Scientist: The target is antibiotic biosynthesis monooxygenase: MAKVGLFVRLEAKPGKEQAVADFLRGGLALVEQEPETTTWYGIQLGPSTFGIFDTFPDEAGRKAHLGGKVAEALFAHAPDLLAAEPTIEMVDVLASKGA

The starting nanobody, numbered sequentially: EVQLLESGGGLVQAGDSLRLSCAASGRLSPTNGMGWFRQAPGKEREFVAAIRWSGGSTYYADSVKGRFTISRDNAKNTVYLQMNSLKPEDTAIYYCAALVFLINRYGEPEPLALYWGQGTQVTVSS

Predicted starting complex, target first:
Amino acid sequence: MAKVGLFVRLEAKPGKEQAVADFLRGGLALVEQEPETTTWYGIQLGPSTFGIFDTFPDEAGRKAHLGGKVAEALFAHAPDLLAAEPTIEMVDVLASKGA
Amino acid sequence: EVQLLESGGGLVQAGDSLRLSCAASGRLSPTNGMGWFRQAPGKEREFVAAIRWSGGSTYYADSVKGRFTISRDNAKNTVYLQMNSLKPEDTAIYYCAALVFLINRYGEPEPLALYWGQGTQVTVSS
């Protein structure tokens, strides 16, 4: 029943690529505590380019995620890990399988 | 855990100026900017202006562009809204908000309010 999502792009600083990957792997434990986050994927798009794709039943769930522990951790570590602030795109879920 | 304290509202005449202040305290992560929204009687709360903490990029609603200026003092965690050439249609409760900036489906910045202040009344008489 996911209807909305976020696509987040994360560009790692030179030499921080593994740290970003590890951060994403560690984020799963935090996101498991978010009942409104329907799906969550930490992804790698290239050698230094990473992302998050996640989905929510509605805008309220998306807002709760943005105020949650995963988002807090990301913004806290971004100056040390990322070459720029994360970009966070609002998406509409047009079709899905699995969730 | 974030507290936003607005001040500076009041009753003024059309054509006057007014300066609103909003002091933020507490942990501002994951927010990356602050801004102002307003709500006139019987209407939905609407965006007025926003500013990023980093880089200082500013954004304005079309209805206030050229008349209102948002600014910040990062050392004090405070934002200001300078409102010039006020009109009766600017009458509203003005709310300070701590924001996260998203990119909407049109590729434009969209500020999302995570935390709100209590609001301050601005009344502009003709």
């Amino acid at each position: 029943m996911a209807k909305v999502g976020l696509f987040v792009r994360l560009e790692a600083k030179p030499g921080k690529e593994q740290a970003v990957a590890d951060f994403l792997r560690g984020g799963l434990a935090l996101v498991e505590q978010e009942p409104e986050t329907t799906t969550w994927y930490g992804i790698q798009l290239g050698p230094s380019t990473f992302g998050i794709f996640d989905t929510f039943p509605d805008e309220a769930g998306r807002k709760a995620h943005l105020g949650g522990k995963v988002a807090e951790a990301l913004f806290a570590h971004a100056p040390d890990l990322l070459a720029a602030e994360p970009t966070i795109e609002m998406v509409d879920v047009l079709a899905s399988k699995g969730a | 855990e974030v507290q936003l304290l607005e001040s500076g509202g009041g009753l003024v005449q059309a054509g006057d100026s007014l300066r609103l202040s909003c002091a933020a305290s507490g942990r501002l992560s994951p927010t990356n900017g602050m801004g102002w929204f307003r709500q006139a009687p019987g209407k939905e709360r609407e965006f007025v202006a926003a500013i990023r903490w980093s880089g200082g990029s500013t954004y304005y609603a079309d209805s206030v562009k050229g008349r209102f200026t948002i600014s910040r003092d990062n050392a004090k965690n405070t934002v200001y809204l300078q409102m010039n050439s006020l009109k009766p249609e600017d009458t509203a409760i003005y709310y300070c908000a701590a924001l996260v900036f998203l990119i909407n489906r049109y590729g434009e910045p969209e500020p999302l309010a995570l935390y709100w202040g209590q609001g301050t009344q601005v009344t502009v008489s003709s």

Structures and outcomes here are computed, with each effect judged from a predicted interface and nothing measured in a lab.

Is the interaction with the target likely to be reinforced by P30Y/N32Y?

Colleague: Yes, likely reinforced, so this becomes the parent. Both original CDR1 residues lay against target F75. In a shifted pose, Y30 meets target A76 and Y32 reaches E85 and P86, while binder V100 and L114 take over F75. The broader coverage may outweigh binder R27's lost salt bridge to E72.

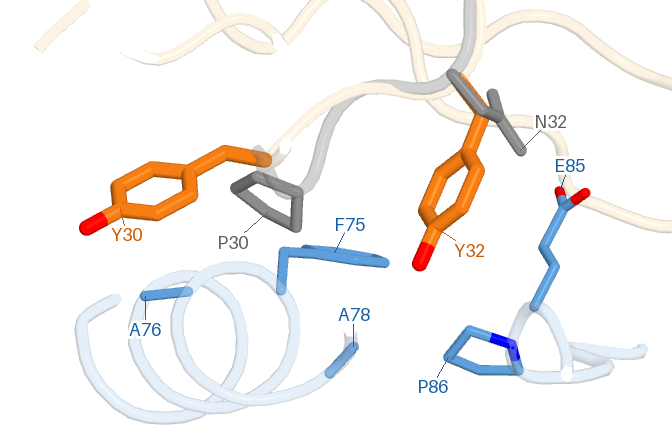
P30Y/N32Y near target F75, A76, E85 and P86, old binder overlaid on the new pose, with old side chains gray, new ones orange and target residues blue. The close-ups each come from a single predicted structure, whose polar contacts are dashed; the text counts only contacts that most of the models share.

Scientist: What happens to predicted binding with N104L/L114I?

Colleague: It gets much weaker. In CDR3, N104 grazed target M90 and L114 rested on F75. The variant has no reliable pose, so contacts can't say which mutation hurts.

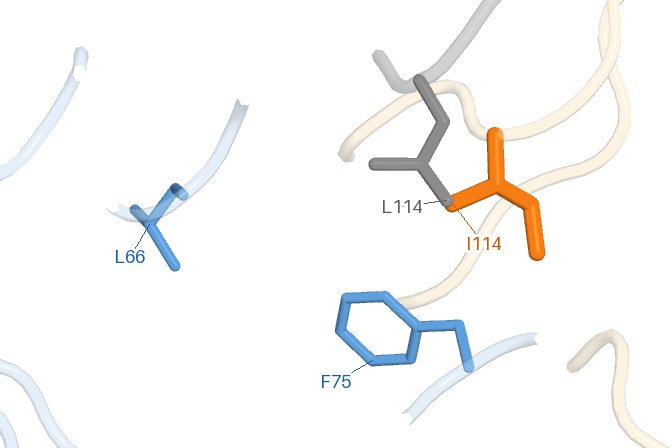
L114I with target L66 and F75.

Scientist: Does V100F/R105L confer improved recognition in the model?

Colleague: No, predicted recognition worsens sharply. F100 extends from target F75 to L66 and I88, but leucine cannot keep R105's salt bridge to target D92. The pose moves, and binder Y32 leaves E85 and P86.

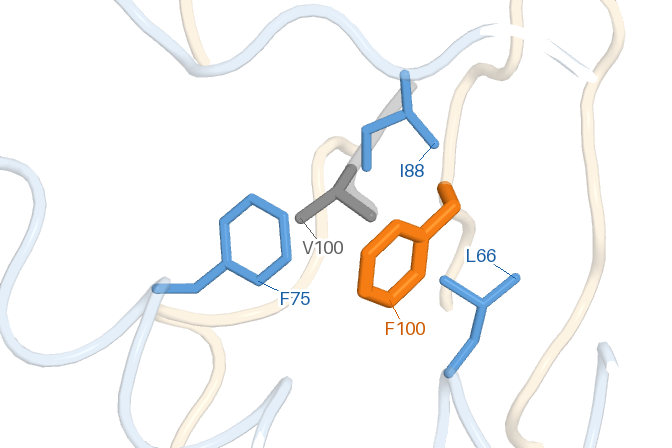
V100F with target L66, F75 and I88.

Scientist: Is Y30F/R52Q predicted to bind better, worse or the same as the parent?

Colleague: Worse. Binder residue 30 moves from target A76 to P79. In CDR2, neutral glutamine gives up R52's salt bridge to target E85, a plausible cost.

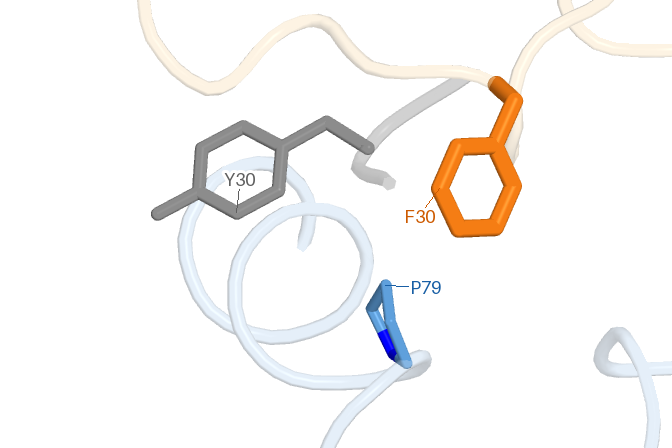
Y30F with target P79, old binder overlaid on the new pose.

Scientist: Is modelled binding enhanced by Y32F/Y115R?

Colleague: No, essentially unaltered, and the parent stays. F32 keeps target E85 and P86 and adds F75 and A78, suggesting the hydroxyl is dispensable here. Neither residue at CDR3 position 115 makes lasting contact.

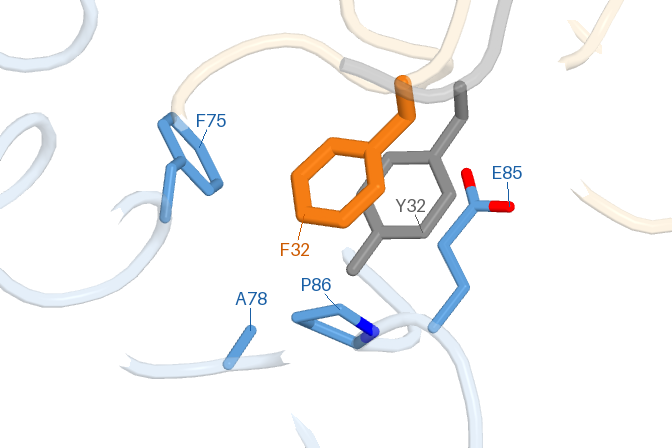
Y32F with target F75, A78, E85 and P86.

Scientist: Is Y32Q/F101M likely to reinforce the interaction?

Colleague: No, it's likely undermined. Q32 touches target F75 instead of E85 and P86, while binder residue 101 stays marginal, brushing I88 rather than E85. Losing the ring at 32 may be the cost.

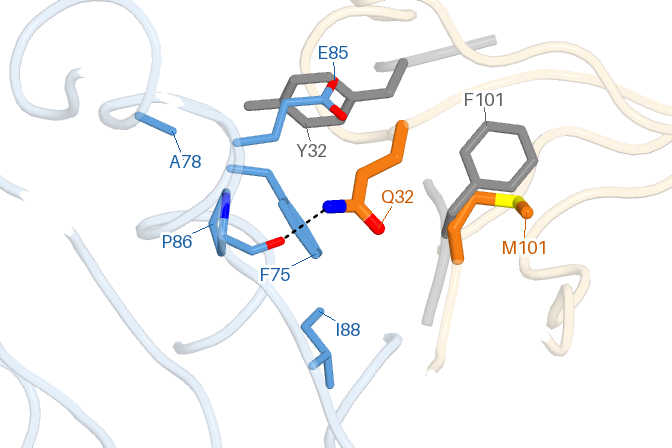
Y32Q/F101M with target F75, A78, E85, P86 and I88.

Scientist: What happens if we go with L102K/R105W?

Colleague: Predicted binding falls steeply, with no dependable pose. In CDR3, L102 sat among target L66, I88 and M90, an oily patch that probably disfavors lysine's charge. Tryptophan also cannot replace R105's salt bridge to D92.

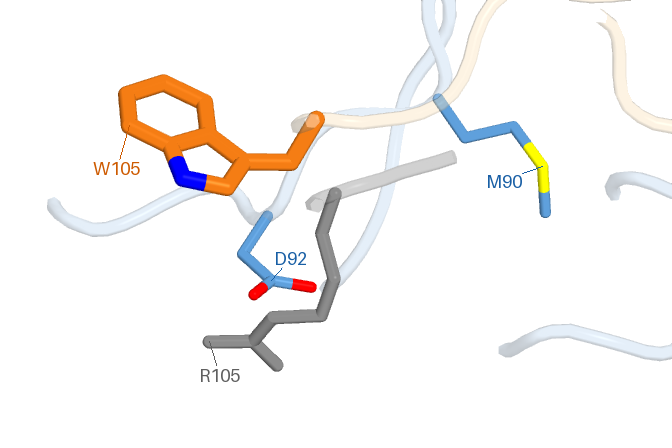
R105W with target M90 and D92, the variant overlaid on the parent's pose.

Scientist: Does Y32N/N104P improve predicted recognition?

Colleague: No, it worsens greatly, and the model cannot place the binder with certainty. The ring lying on target E85 and P86 is gone, and proline constrains the binder backbone near M90. Their effects can't be separated.

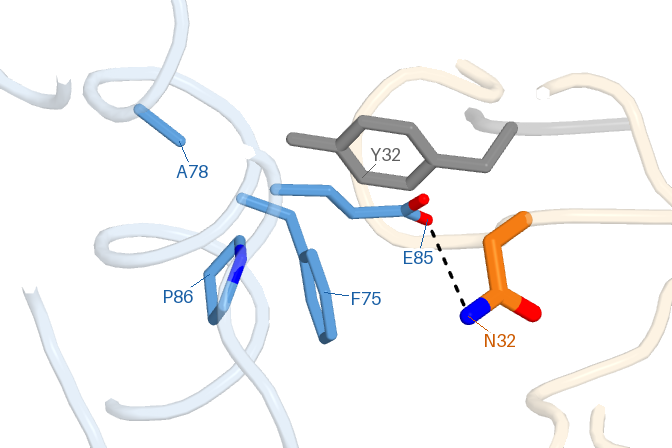
Y32N with target F75, A78, E85 and P86.

Scientist: How does Y30S/L102I compare with the parent?

Colleague: It's predicted to be worse. Serine loses Y30's contact with target A76. I102 keeps I88 and M90 but misses L66 as the pose shifts, so side-chain shape may matter alongside hydrophobicity.

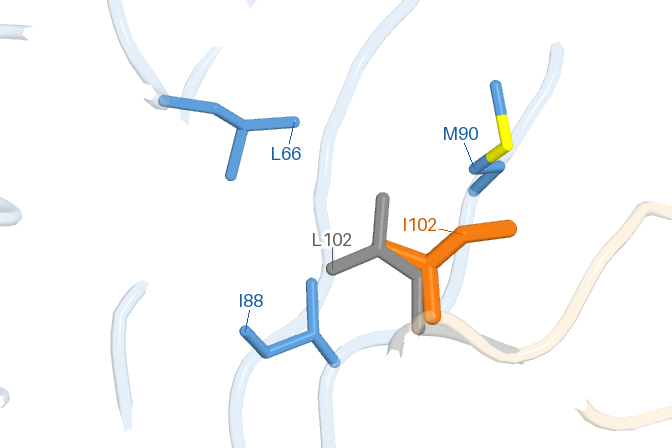
L102I with target L66, I88 and M90.

Scientist: Is binding expected to be enhanced by V100F/Y115R?

Colleague: Yes, enhanced, making this the new parent. Where valine met target F75, F100 also covers E85, P86 and I88. R115 forms a salt bridge with target E72, which tyrosine never held, and binder R27 pairs with D80. Neither mutation came with a gain in its earlier pairing, so context seems to matter.

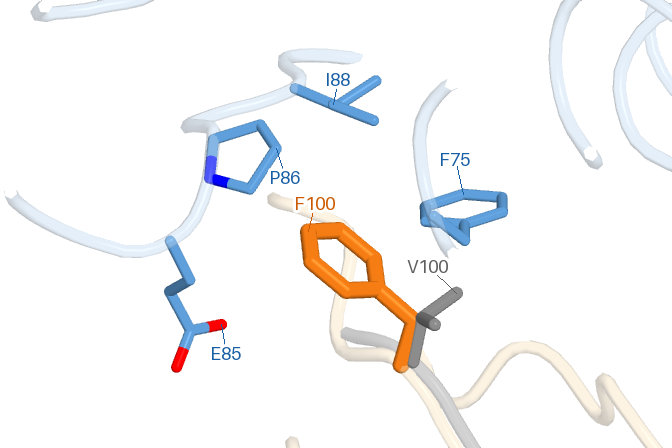
V100F with target F75, E85, P86 and I88.

Scientist: Is N104P/R105L likely to reinforce the interaction?

Colleague: No, it's likely left as is, so we keep the parent. P104 grazes target M90 as asparagine did, and L105 leans on D92 without a salt bridge. That charge pair appears dispensable in this setting.

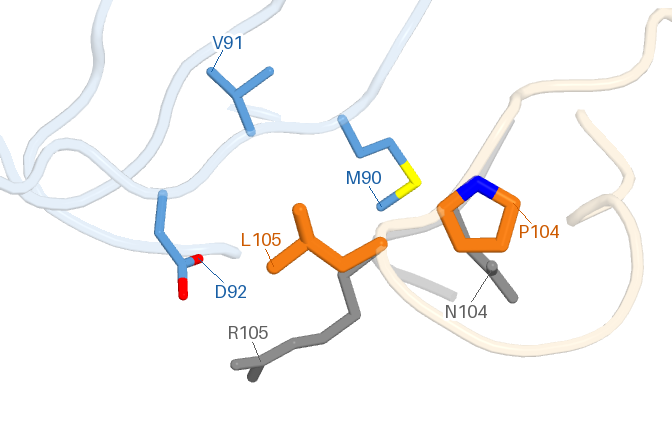
N104P/R105L with target M90, V91 and D92.

Scientist: What happens to binding with Y32Q/L102A?

Colleague: It's predicted to get much weaker. Q32 still touches target F75 and E85, trading a hydrogen bond to F75's backbone for one to E85. A102 retains I88 and M90 but loses L66, probably underfilling that patch.

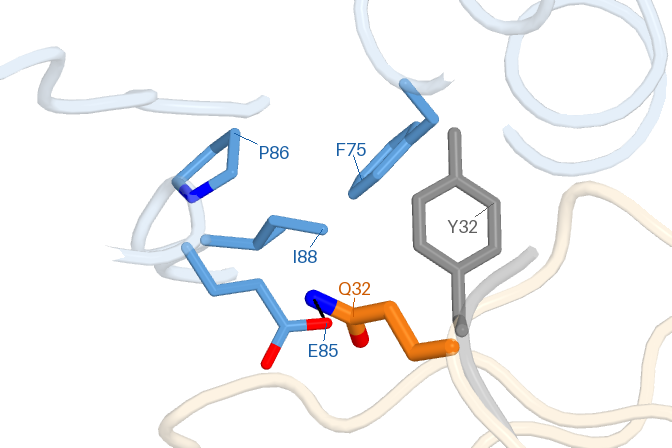
Y32Q with target F75, E85, P86 and I88, old binder overlaid on the new pose.

Scientist: Does L28Y/Y32L confer better recognition?

Colleague: No, modelled recognition is far poorer. In CDR1, Y28 loses leucine's contact with target F75. L32 still touches F75 and E85 but has no hydroxyl to bond with F75's backbone. The pose shifts, and binder R27 swaps D80 for E72.

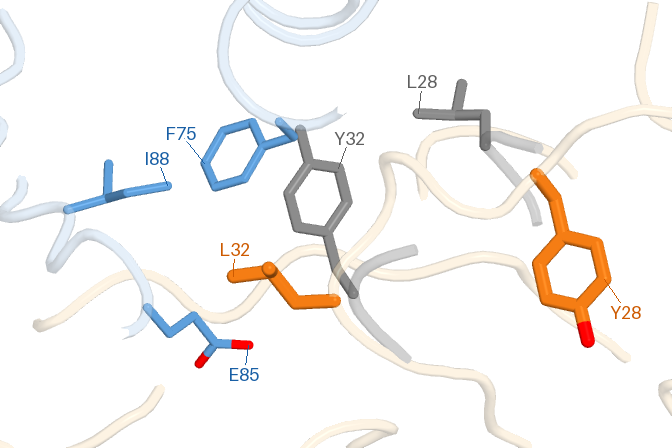
L28Y/Y32L with target F75, E85 and I88, old binder overlaid on the new pose.

Scientist: Is L102F/R105Y better, worse or the same as the parent?

Colleague: Far worse in the prediction, with no trustworthy pose. Phenylalanine may be too bulky for leucine's place among target L66, I88 and M90, though tyrosine also removes the charge facing D92.

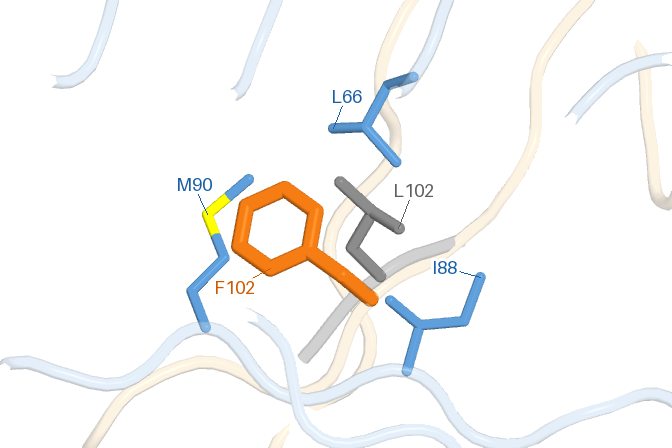
L102F with target L66, I88 and M90.

Scientist: Is predicted binding enhanced by L112A/R115K?

Colleague: No, diminished. Shortening CDR3's L112 removes its packing against target L66 and F75. K115 stays positive yet loses the salt bridge to E72, so arginine's reach and shape may count too.

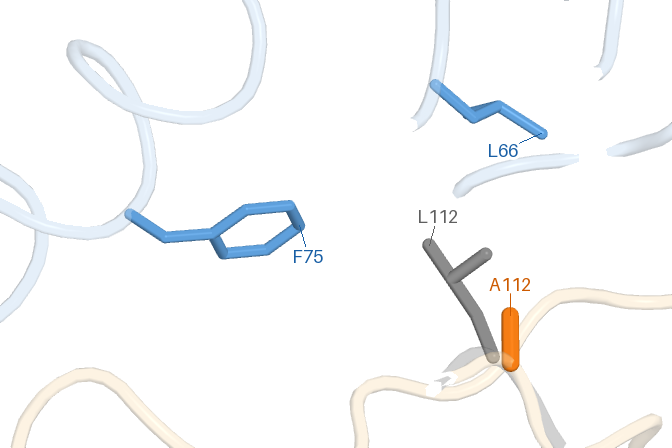
L112A with target L66 and F75.

Scientist: Is Y30P/N104P likely to reinforce the interaction?

Colleague: Yes, likely reinforced, and it becomes the parent. Y30 had no stable contact left. In a shifted pose, the restored P30 makes a backbone hydrogen bond with target E85's backbone, and binder T31 settles against A78, L82 and A84. P104 now sits more firmly on M90. The prolines may steady their loops, though neither is tested alone.

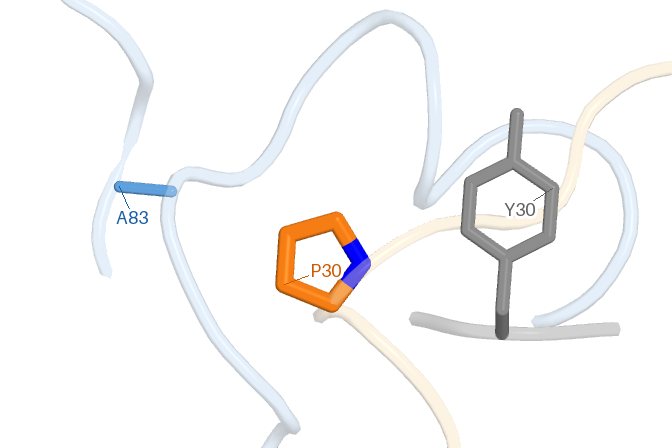
Y30P with target A83, old binder overlaid on the new pose.

Scientist: What happens if we go with Y32V/F100T?

Colleague: Predicted binding weakens greatly. F100 covered target L74, F75, P86 and I88, whereas small, polar threonine keeps only F75. Binder residue 32 slips from F75 to E85, and P30's backbone bond is lost. Removing both rings probably leaves this surface poorly filled.

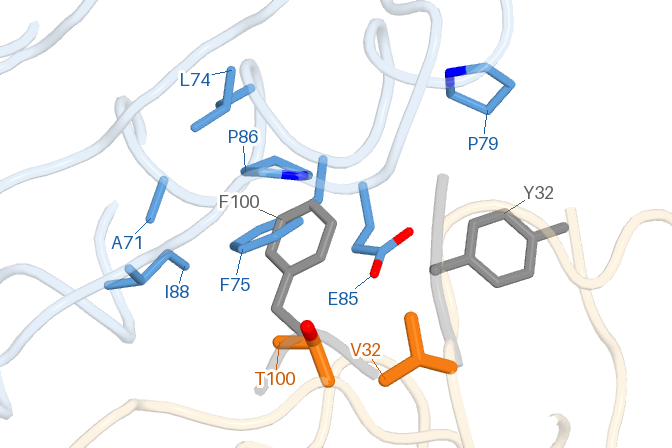
Y32V/F100T with target L74, F75, E85, P86 and I88, old binder overlaid on the new pose.

Scientist: Does T31M/R115V improve recognition in the model?

Colleague: No, predicted recognition worsens a lot. M31 keeps threonine's contacts and adds target P79, but binder P30 and W53 lose their hydrogen bonds to E85, perhaps through crowding. V115 keeps F75 but cannot pair with E72.

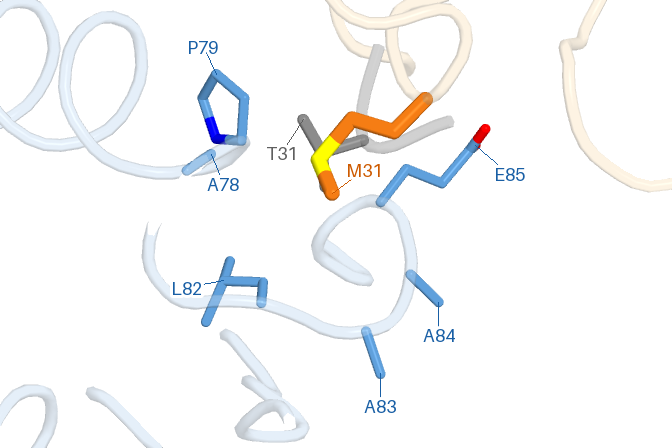
T31M with target A78, P79, L82 and A84.

Scientist: And is P30S/L99P better, worse or the same?

Colleague: Much worse, by prediction. S30 loses the backbone bond to target E85, and CDR3 residue 99 loses its faint contact with F75. The pose shifts, taking binder T31 off A78 and L82. Altered backbone preferences in either loop could be responsible.

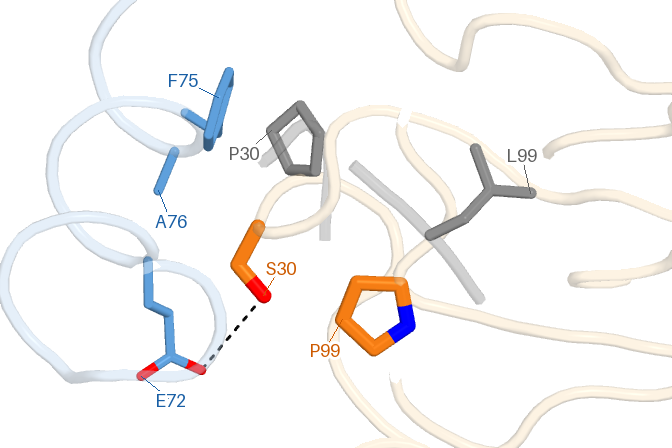
P30S/L99P with target E72, F75 and A76, old binder overlaid on the new pose.

Scientist: Which design is best overall?

Colleague: The one carrying N32Y/V100F/N104P/Y115R, with P30 restored. Its modelled interface is confident, and its predicted binding is far better than the start's: EVQLLESGGGLVQAGDSLRLSCAASGRLSPTYGMGWFRQAPGKEREFVAAIRWSGGSTYYADSVKGRFTISRDNAKNTVYLQMNSLKPEDTAIYYCAALFFLIPRYGEPEPLALRWGQGTQVTVSS

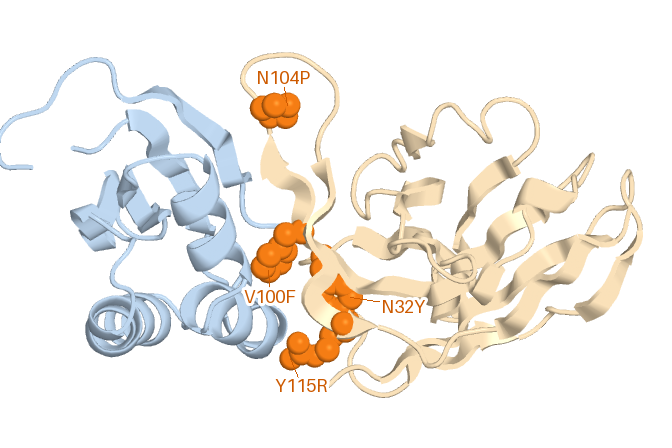
The final complex, target pale blue and binder pale orange, with side chains that differ from the start as orange spheres.

Scientist: What does this target want from a binder?

Colleague: The predictions favor hydrophobic coverage of target F75 and the L66/I88/M90 patch, using an aromatic at binder 32, phenylalanine at 100, and leucines at 102, 112 and 114. Backbone hydrogen bonds join binder I103 to target I88 and M90, and binder P30 to E85, with compact T31 alongside and P104 against M90.

Around these, they favor binder arginines facing target acids: R115 with E72, R52 with E85, R27 with D80 and, seemingly less critically, R105 with D92. They disfavor losing the ring at binder 32 or 100, replacing L102, and swapping R115 for lysine or valine. Since the mutations came in pairs, each single-position preference remains an inference.